Side-chain swaps in a minibinder for a bacterial translational machinery protein

Target sequence: MSEHYHALVWIDHQEAKIFQFNATDVDATRVRSDHPHQHIHHKANTRGSGHAPVDEDFLERVTQTVMGAGAILITGPANAKKELAAHIARVHPDVGKRISGIETLDHPSDGELVALARRFFKADDRMHSQLHR

Starting binder sequence: HEERRRERRRRNREERRRLREQIRYLATRLSAAEESGNPDPEEIRRLRRQIDPLKMALMEVLERMLREEQ

This is the structural model for those sequences.
Amino acid sequence: MSEHYHALVWIDHQEAKIFQFNATDVDATRVRSDHPHQHIHHKANTRGSGHAPVDEDFLERVTQTVMGAGAILITGPANAKKELAAHIARVHPDVGKRISGIETLDHPSDGELVALARRFFKADDRMHSQLHR
Amino acid sequence: HEERRRERRRRNREERRRLREQIRYLATRLSAAEESGNPDPEEIRRLRRQIDPLKMALMEVLERMLREEQ
């Protein structure tokens, strides 16, 4: 089984860091948002509201990166993680069913990230009932 | 400042390379053990248990490298 069983996503509004695991390796991918371009240079349309445009192209590129994963854990410091989950559920419902959780992670130390990955990886061990003959 | 940053990047790249080499070596042995005409389940389990912490360490290095690219 060299396909990715798990994807761990850390996402904010500027980028996503994606770690994908298979039996023998870890892959890391960065996806960058094309925003924060400032088409509205005076920021009048963003008078403290949360109406900043959602970068759907960015969210879709993140989704495409993890499309083959059997389980997806989405993390991040703010609203982008919920925006990604909503995008996936709306546009790719089959991928949305593989989202195992959405967790806040503002300041990912190496230790915190590893601990999350271990817990997530252990859940996959519980799902390893694919005993073939 | 810059000298410390260069040294950290060099150390990270070296550790990434070392971890990948160790994982590849163990994965080659694991594949050979699984394909053996007489597979040893204890050896296969031992190899998997050796690979797992290396994958976690590699993840840690990769995350650190992505953070420092900014």

Every structure here, and every gain, loss or tie, is a computational estimate rather than a measurement.

Q: In the starting design, the first baseline, binder Lys55 hydrogen-bonds to the backbone of target Asn22 and Ala23 and rests against Thr24 and Val26. Binder Asp52 has no steady contact. What does Asp52→Leu + Lys55→Phe do?

A: The design underperforms badly in silico, with no reliable pose. Phenylalanine cannot make lysine's side-chain hydrogen bonds, which may contribute.

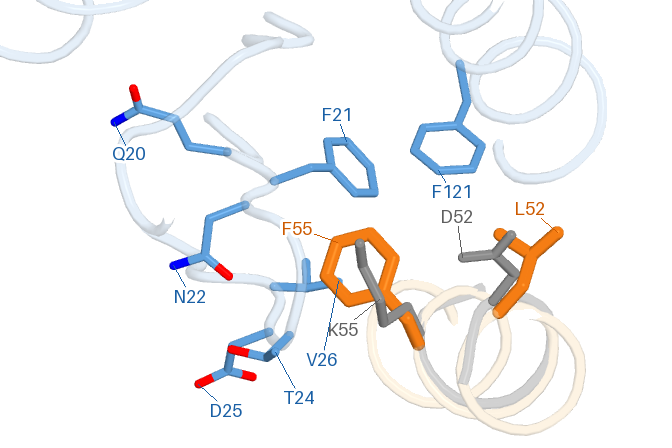
Asp52→Leu + Lys55→Phe overlaid on the baseline pose near target Asn22, Val26 and Phe121, with old side chains gray, new ones orange and target residues blue. Here and below, any dashes link polar atoms that lie close in one sampled model; the text counts only contacts that most of the models share.

Q: Binder Glu63 lies against target Phe19 and Leu113, near the like-charged Asp110. Binder Leu58 grazes target Asp25 and Val26, and binder Gln70 grazes target Glu15 and Arg30. How does Leu58→Glu + Glu63→Met + Gln70→Ile fare?

A: The modelled interaction gets much weaker, and the binder's placement is uncertain. A new negative charge near target Asp25 is one possible cause.

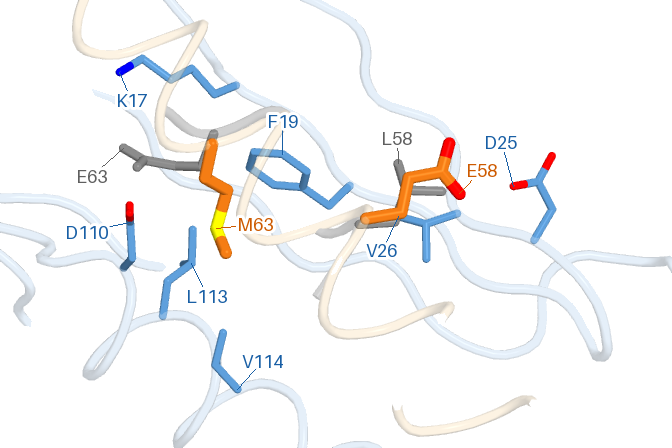
Leu58→Glu + Glu63→Met overlaid on the baseline pose near target Phe19, Asp25 and Asp110.

Q: Binder Leu66 touches target Lys17, Phe19 and Arg30, with a backbone hydrogen bond to Arg30. Glu63 still neighbours target Asp110. What follows from Glu63→Ile + Leu66→Met?

A: This design outperforms the baseline in silico and replaces it. Ile63 meets target Phe19, Asp110 and Leu113, while Met66 keeps leucine's contacts and adds Ala28 and Thr29. Relieved repulsion and wider coverage of the target's strands could both help.

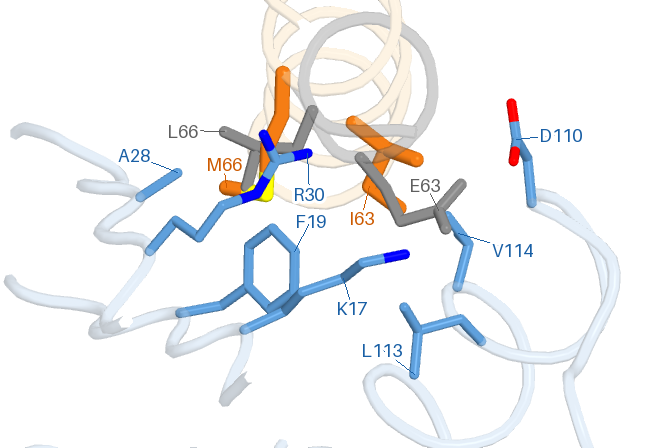
Glu63→Ile + Leu66→Met beside target Phe19, Arg30 and Asp110.

Q: Binder Met59 nestles against target Phe19, Phe21, Leu113, Val114 and Ala117, while binder Glu15 and Arg48 have no steady partners. What about Glu15→Arg + Arg48→Gln + Met59→Leu?

A: It roughly ties in silico, and the baseline stays. Leu59 trades target Leu113 and Ala117 for Val26, and binder Arg20 loses its salt bridge to target Asp25. Leucine apparently fills enough of this hydrophobic patch.

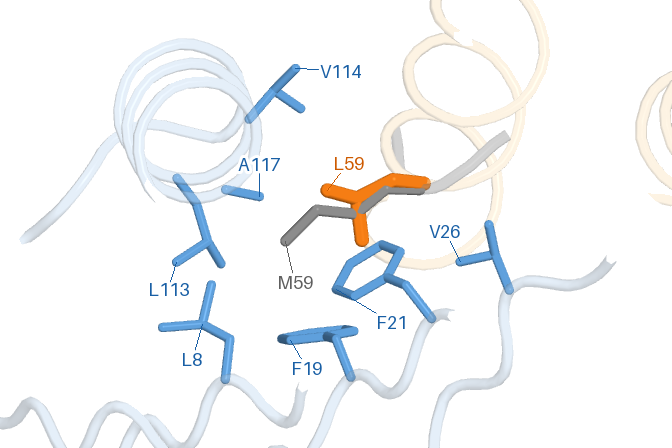
Met59→Leu among target Phe19, Phe21 and Val114.

Q: Binder Arg20 forms salt bridges with target Asp25 and Asp27 and hydrogen-bonds to Val26's backbone. Met59 occupies the hydrophobic patch. What is the effect of Arg20→Asn + Met59→Val?

A: The modelled interaction weakens sharply. Asn20 has no lasting contact, and Val59 reaches only target Val114. Both are probably too short, and asparagine also lacks the charge.

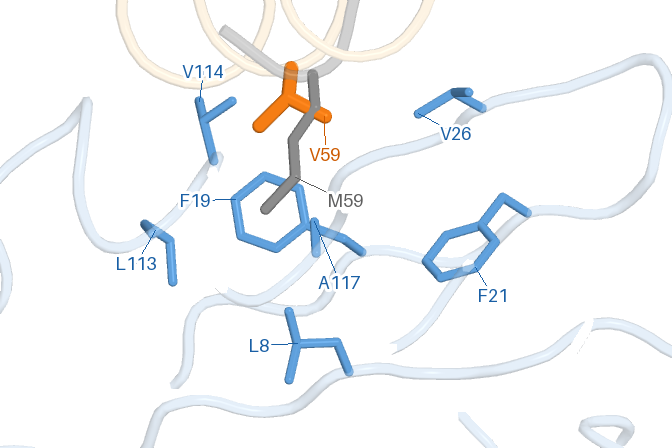
Met59→Val near target Phe19, Phe21 and Val114.

Q: Binder Ala27 touches target Thr24, with Arg20 and Met59 placed as before. How does Arg20→Asn + Ala27→Leu + Met59→Ile compare?

A: It underperforms by a wide margin in silico. Leu27 keeps target Thr24, but Asn20 is disengaged and Ile59 meets only Phe21 and Val26. Binder Ile23 also loses target Thr24, and binder Met56 loses Val114, suggesting a broader loosening.

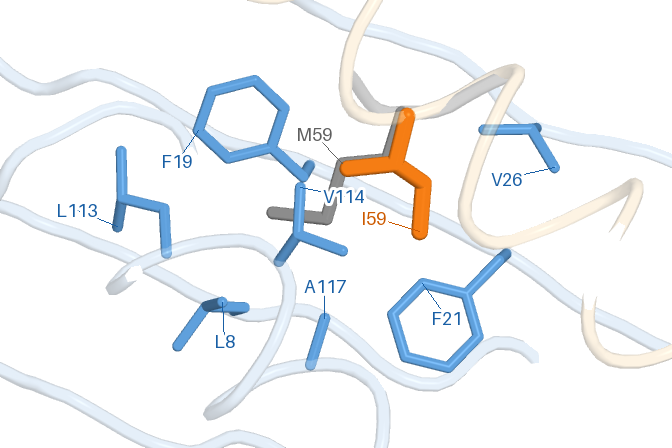
Met59→Ile near target Phe21 and Val26.

Q: Binder Ile23 rests on target Thr24, binder Leu58 on Val26, and Arg20 pairs with the target's aspartates. What happens with Arg20→Ala + Ile23→Pro + Leu58→Val?

A: The modelled interaction is far weaker. Ala20 and Pro23 hold no steady contacts, and Val58 only brushes target Val26. Besides the lost salt bridges, proline may distort the binder's first helix.

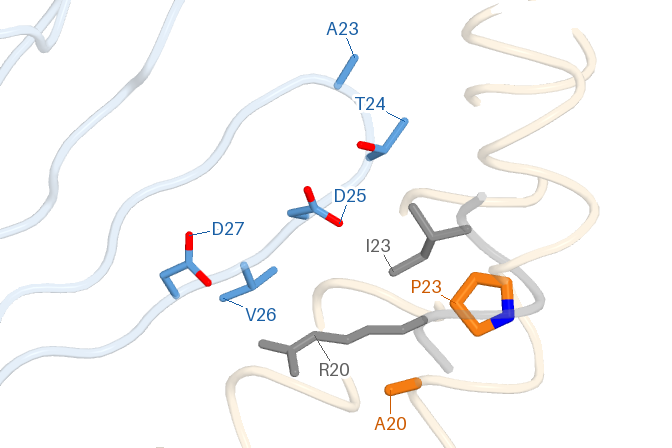
Arg20→Ala + Ile23→Pro facing target Thr24, Asp25 and Asp27.

Q: Binder Lys55 now bonds to target Asn22's backbone and touches Ala23 and Val26. Leu58 also touches that valine, and binder Glu35 has no steady partner. What does Glu35→Asp + Lys55→Arg + Leu58→Phe do?

A: The design underperforms in silico. Arg55 adds target Thr24 and Phe121, and Phe58 keeps Val26, but binder Arg20 loses its bonds to Val26 and Asp27. The bulkier pair may displace that arginine's partners.

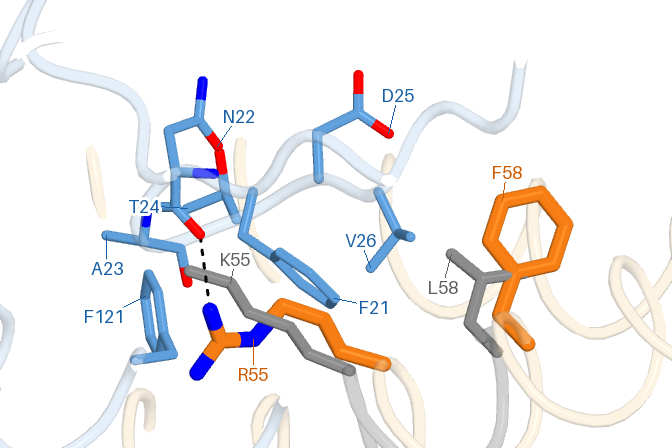
Lys55→Arg + Leu58→Phe near target Asn22, Val26 and Phe121.

Q: Binder Met66 spans target Lys17, Phe19 and Ala28 through Arg30, while Arg20 holds the target's aspartates. What comes of Arg20→Asn + Met66→Tyr?

A: A much weaker modelled interaction results, without a dependable pose. Tyrosine may fit poorly, but Arg20→Asn accompanies other large drops and could be enough.

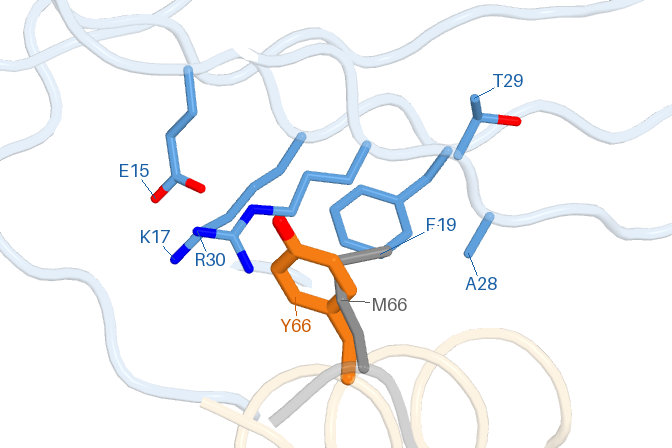
Met66→Tyr near target Lys17, Phe19 and Arg30.

Q: Binder Leu30 has no steady target contact, and Met59 sits in the patch around target Phe19 and Phe21. How does Leu30→Val + Met59→Ile fare?

A: It underperforms in silico. Ile59 touches target Phe21, Val26 and Ala117 but misses Phe19, Leu113 and Val114, though binder Ile63 picks up Val114. Branching next to the backbone may suit this site poorly, while Val30 could affect the binder's own fold.

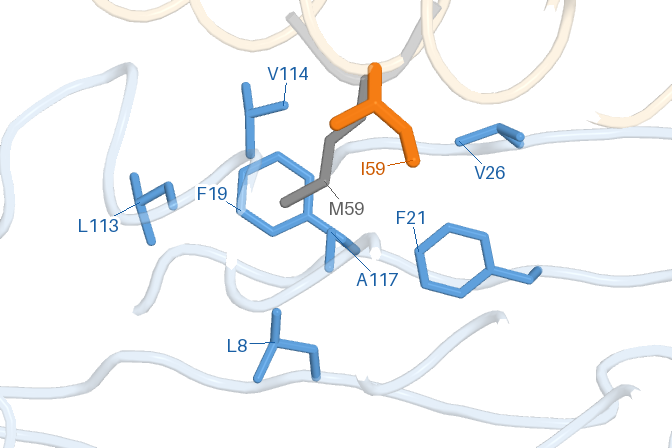
Met59→Ile among target Phe21, Val26 and Ala117.

Q: Binder Leu62 covers target Val26, Asp27 and Ala28, Ile23 touches target Thr24, and binder Ser31 has no steady partner. What about Ile23→Phe + Ser31→Ile + Leu62→Ile?

A: The modelled interaction gets weaker. Phe23 adds target Asp25, Ile31 grazes Ala23 and Thr24, and binder Asp52 gains a salt bridge to target Arg118. However, Ile62 loses target Asp27, Lys55 loses Asn22 and Val26, and Met59 loses Leu113. A shifted fit seems to outweigh the gains.

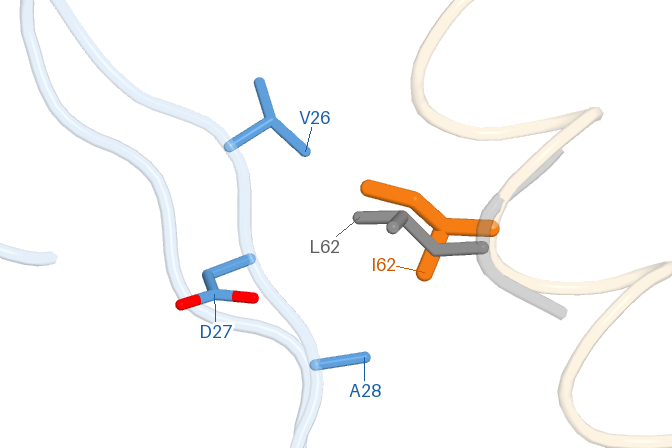
Leu62→Ile beside target Val26, Asp27 and Ala28.

Q: Binder Asp52 lies near the like-charged target Asp125, binder Arg67 forms a salt bridge with target Asp110, and binder Asn12 has no steady contact. What follows from Asn12→Ser + Asp52→Ile + Arg67→Lys?

A: The modelled interaction gets stronger, making this the new baseline. Ile52 settles against target Arg118 and Phe121, Lys67 keeps the salt bridge, and Ser12 stays unengaged, while Ile63 loses target Leu113. Exchanging repulsion for nonpolar contact at 52 is the likeliest reason, though that swap is not tested alone.

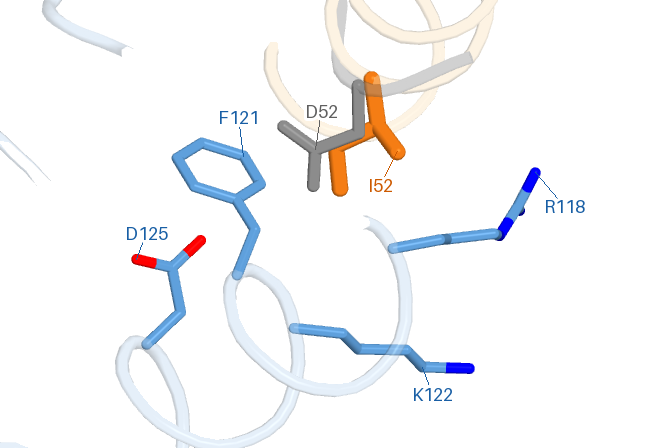
Asp52→Ile near target Arg118, Phe121 and Asp125.

Q: Binder Lys55 bonds to target Asn22 and touches Val26, Met59 fills its patch, and binder Arg49 has no steady partner. How does Arg49→Glu + Lys55→Leu + Met59→Leu compare?

A: The design underperforms in silico. Leu55 meets target Thr24, Asp25 and Phe121 without the hydrogen bond, Leu59 keeps only Phe19 and Val114 while adding Val26, and Ile52 loses Arg118. Since an earlier design tolerates Leu59, suspicion leans toward position 55.

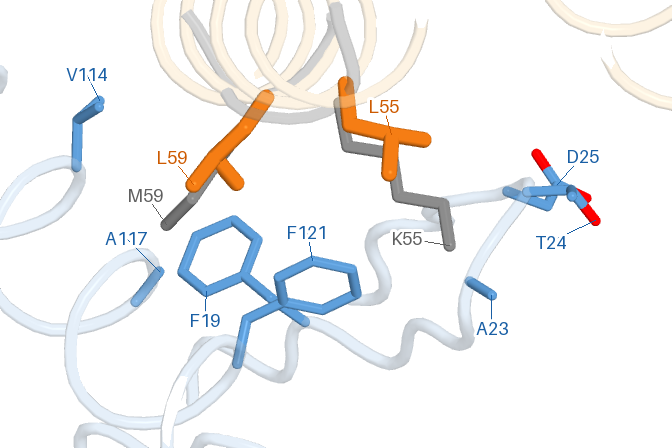
Lys55→Leu + Met59→Leu near target Phe19, Thr24 and Phe121.

Q: With binder Ile23 on target Thr24 and Lys55 bonded to target Asn22, what does Ile23→Leu + Lys55→Arg do?

A: The modelled interaction weakens. Leu23 only skims target Thr24, yet Arg55 keeps the hydrogen bond and adds Ala23, Thr24, Phe121 and a salt bridge to Asp125. The contacts do not readily explain the drop.

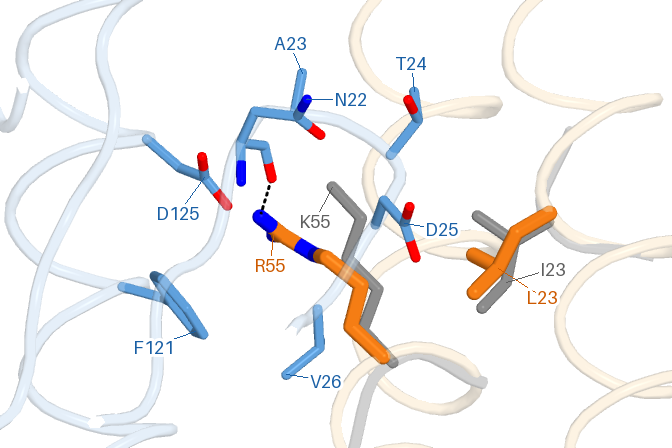
Ile23→Leu + Lys55→Arg near target Asn22, Thr24 and Asp125.

Q: Binder Met56 touches target Phe21, Val114, Ala117 and Arg118, Lys55 bonds to target Asn22, and Lys67 pairs with target Asp110. What happens with Lys55→Trp + Met56→Gln + Lys67→Arg?

A: The modelled interaction is about unchanged, so the baseline stands. Trp55 keeps the hydrogen bond and covers target Phe21, Val26 and Ala117, Gln56 retains only Val114, and Arg67 preserves the salt bridge. Tryptophan may compensate for the surface that position 56 gives up.

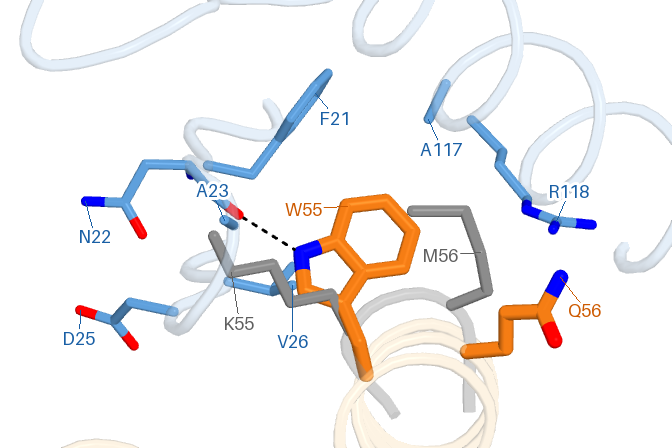
Lys55→Trp + Met56→Gln near target Phe21, Asn22 and Ala117.

Q: Binder Arg24 forms a salt bridge with target Asp25, Ile63 touches target Phe19 and Asp110, and Lys55 bonds to target Asn22. What about Arg24→Ile + Lys55→Gly + Ile63→Val?

A: It underperforms heavily in silico, and no trustworthy pose emerges. The swaps remove a charge and a hydrogen-bond donor, and glycine may destabilize the second helix.

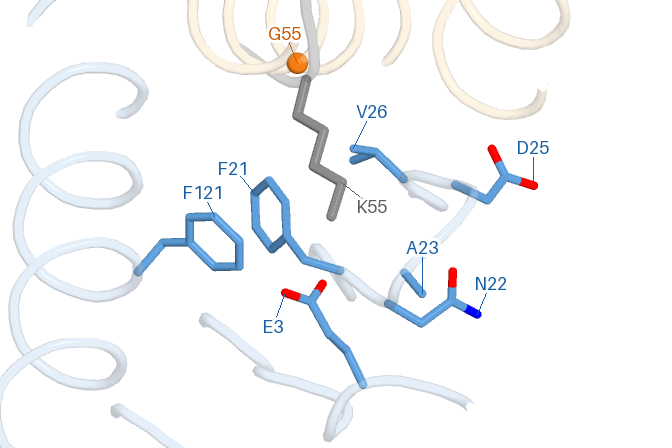
Lys55→Gly overlaid on the baseline pose near target Asn22 and Val26.

Q: Binder Arg24 pairs with target Asp25, Leu58 touches target Val26, and Met66 spans the strands around target Phe19 and Arg30. How does Arg24→Glu + Leu58→Met + Met66→Leu fare?

A: The modelled interaction gets weaker. Glu24 merely grazes target Thr24, Met58 keeps Val26, and Leu66 loses Thr29 but gains a backbone hydrogen bond to Arg30. Binder Glu69 gains a salt bridge to target Arg30, while Ile52 loses Arg118. Reversing the charge near target Asp25 is a plausible cause.

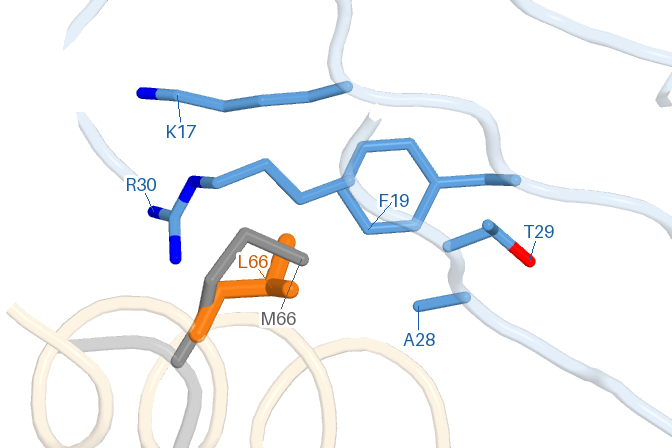
Met66→Leu near target Phe19, Thr29 and Arg30.

The best design carries Asn12→Ser + Asp52→Ile + Glu63→Ile + Leu66→Met + Arg67→Lys. It far outperforms the start in silico, with a confidently predicted interface.

Final binder sequence: HEERRRERRRRSREERRRLREQIRYLATRLSAAEESGNPDPEEIRRLRRQIIPLKMALMEVLIRMMKEEQ

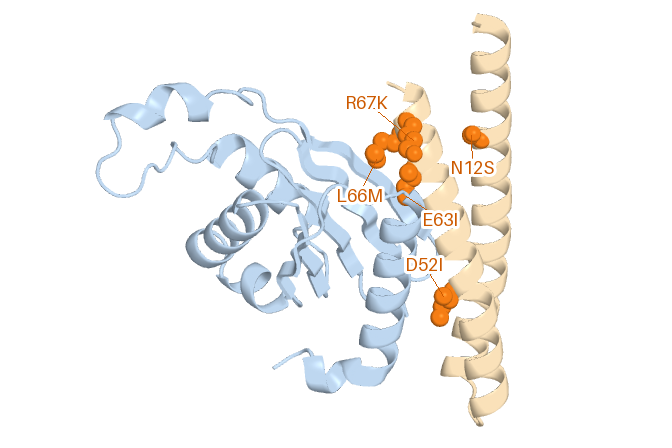
The final complex, with the target pale blue, the binder pale orange and side chains that differ from the start as orange spheres.

The predictions favor a hydrophobic face on the binder's second helix. Met56 and Met59 cover the patch around target Phe21, Val114 and Ala117, while Leu58, Leu62 and Met66 follow the target strand from Val26 to Arg30. Isoleucine is preferred to an acid at 52, against target Arg118 and Phe121, and at 63, against Phe19 and Asp110.

Around that face, they favor Arg20 and Arg24 toward target Asp25 and Asp27, and lysine or arginine at 67 toward Asp110. Position 55 seems to need a hydrogen-bond donor for target Asn22's backbone: lysine serves and tryptophan ties, but both arginine designs underperform.

The predictions disfavor acids near the target's aspartates, replacing Arg20, valine or isoleucine at 59, and proline or glycine within the helices. Because every design combines swaps, each of these preferences is an inference.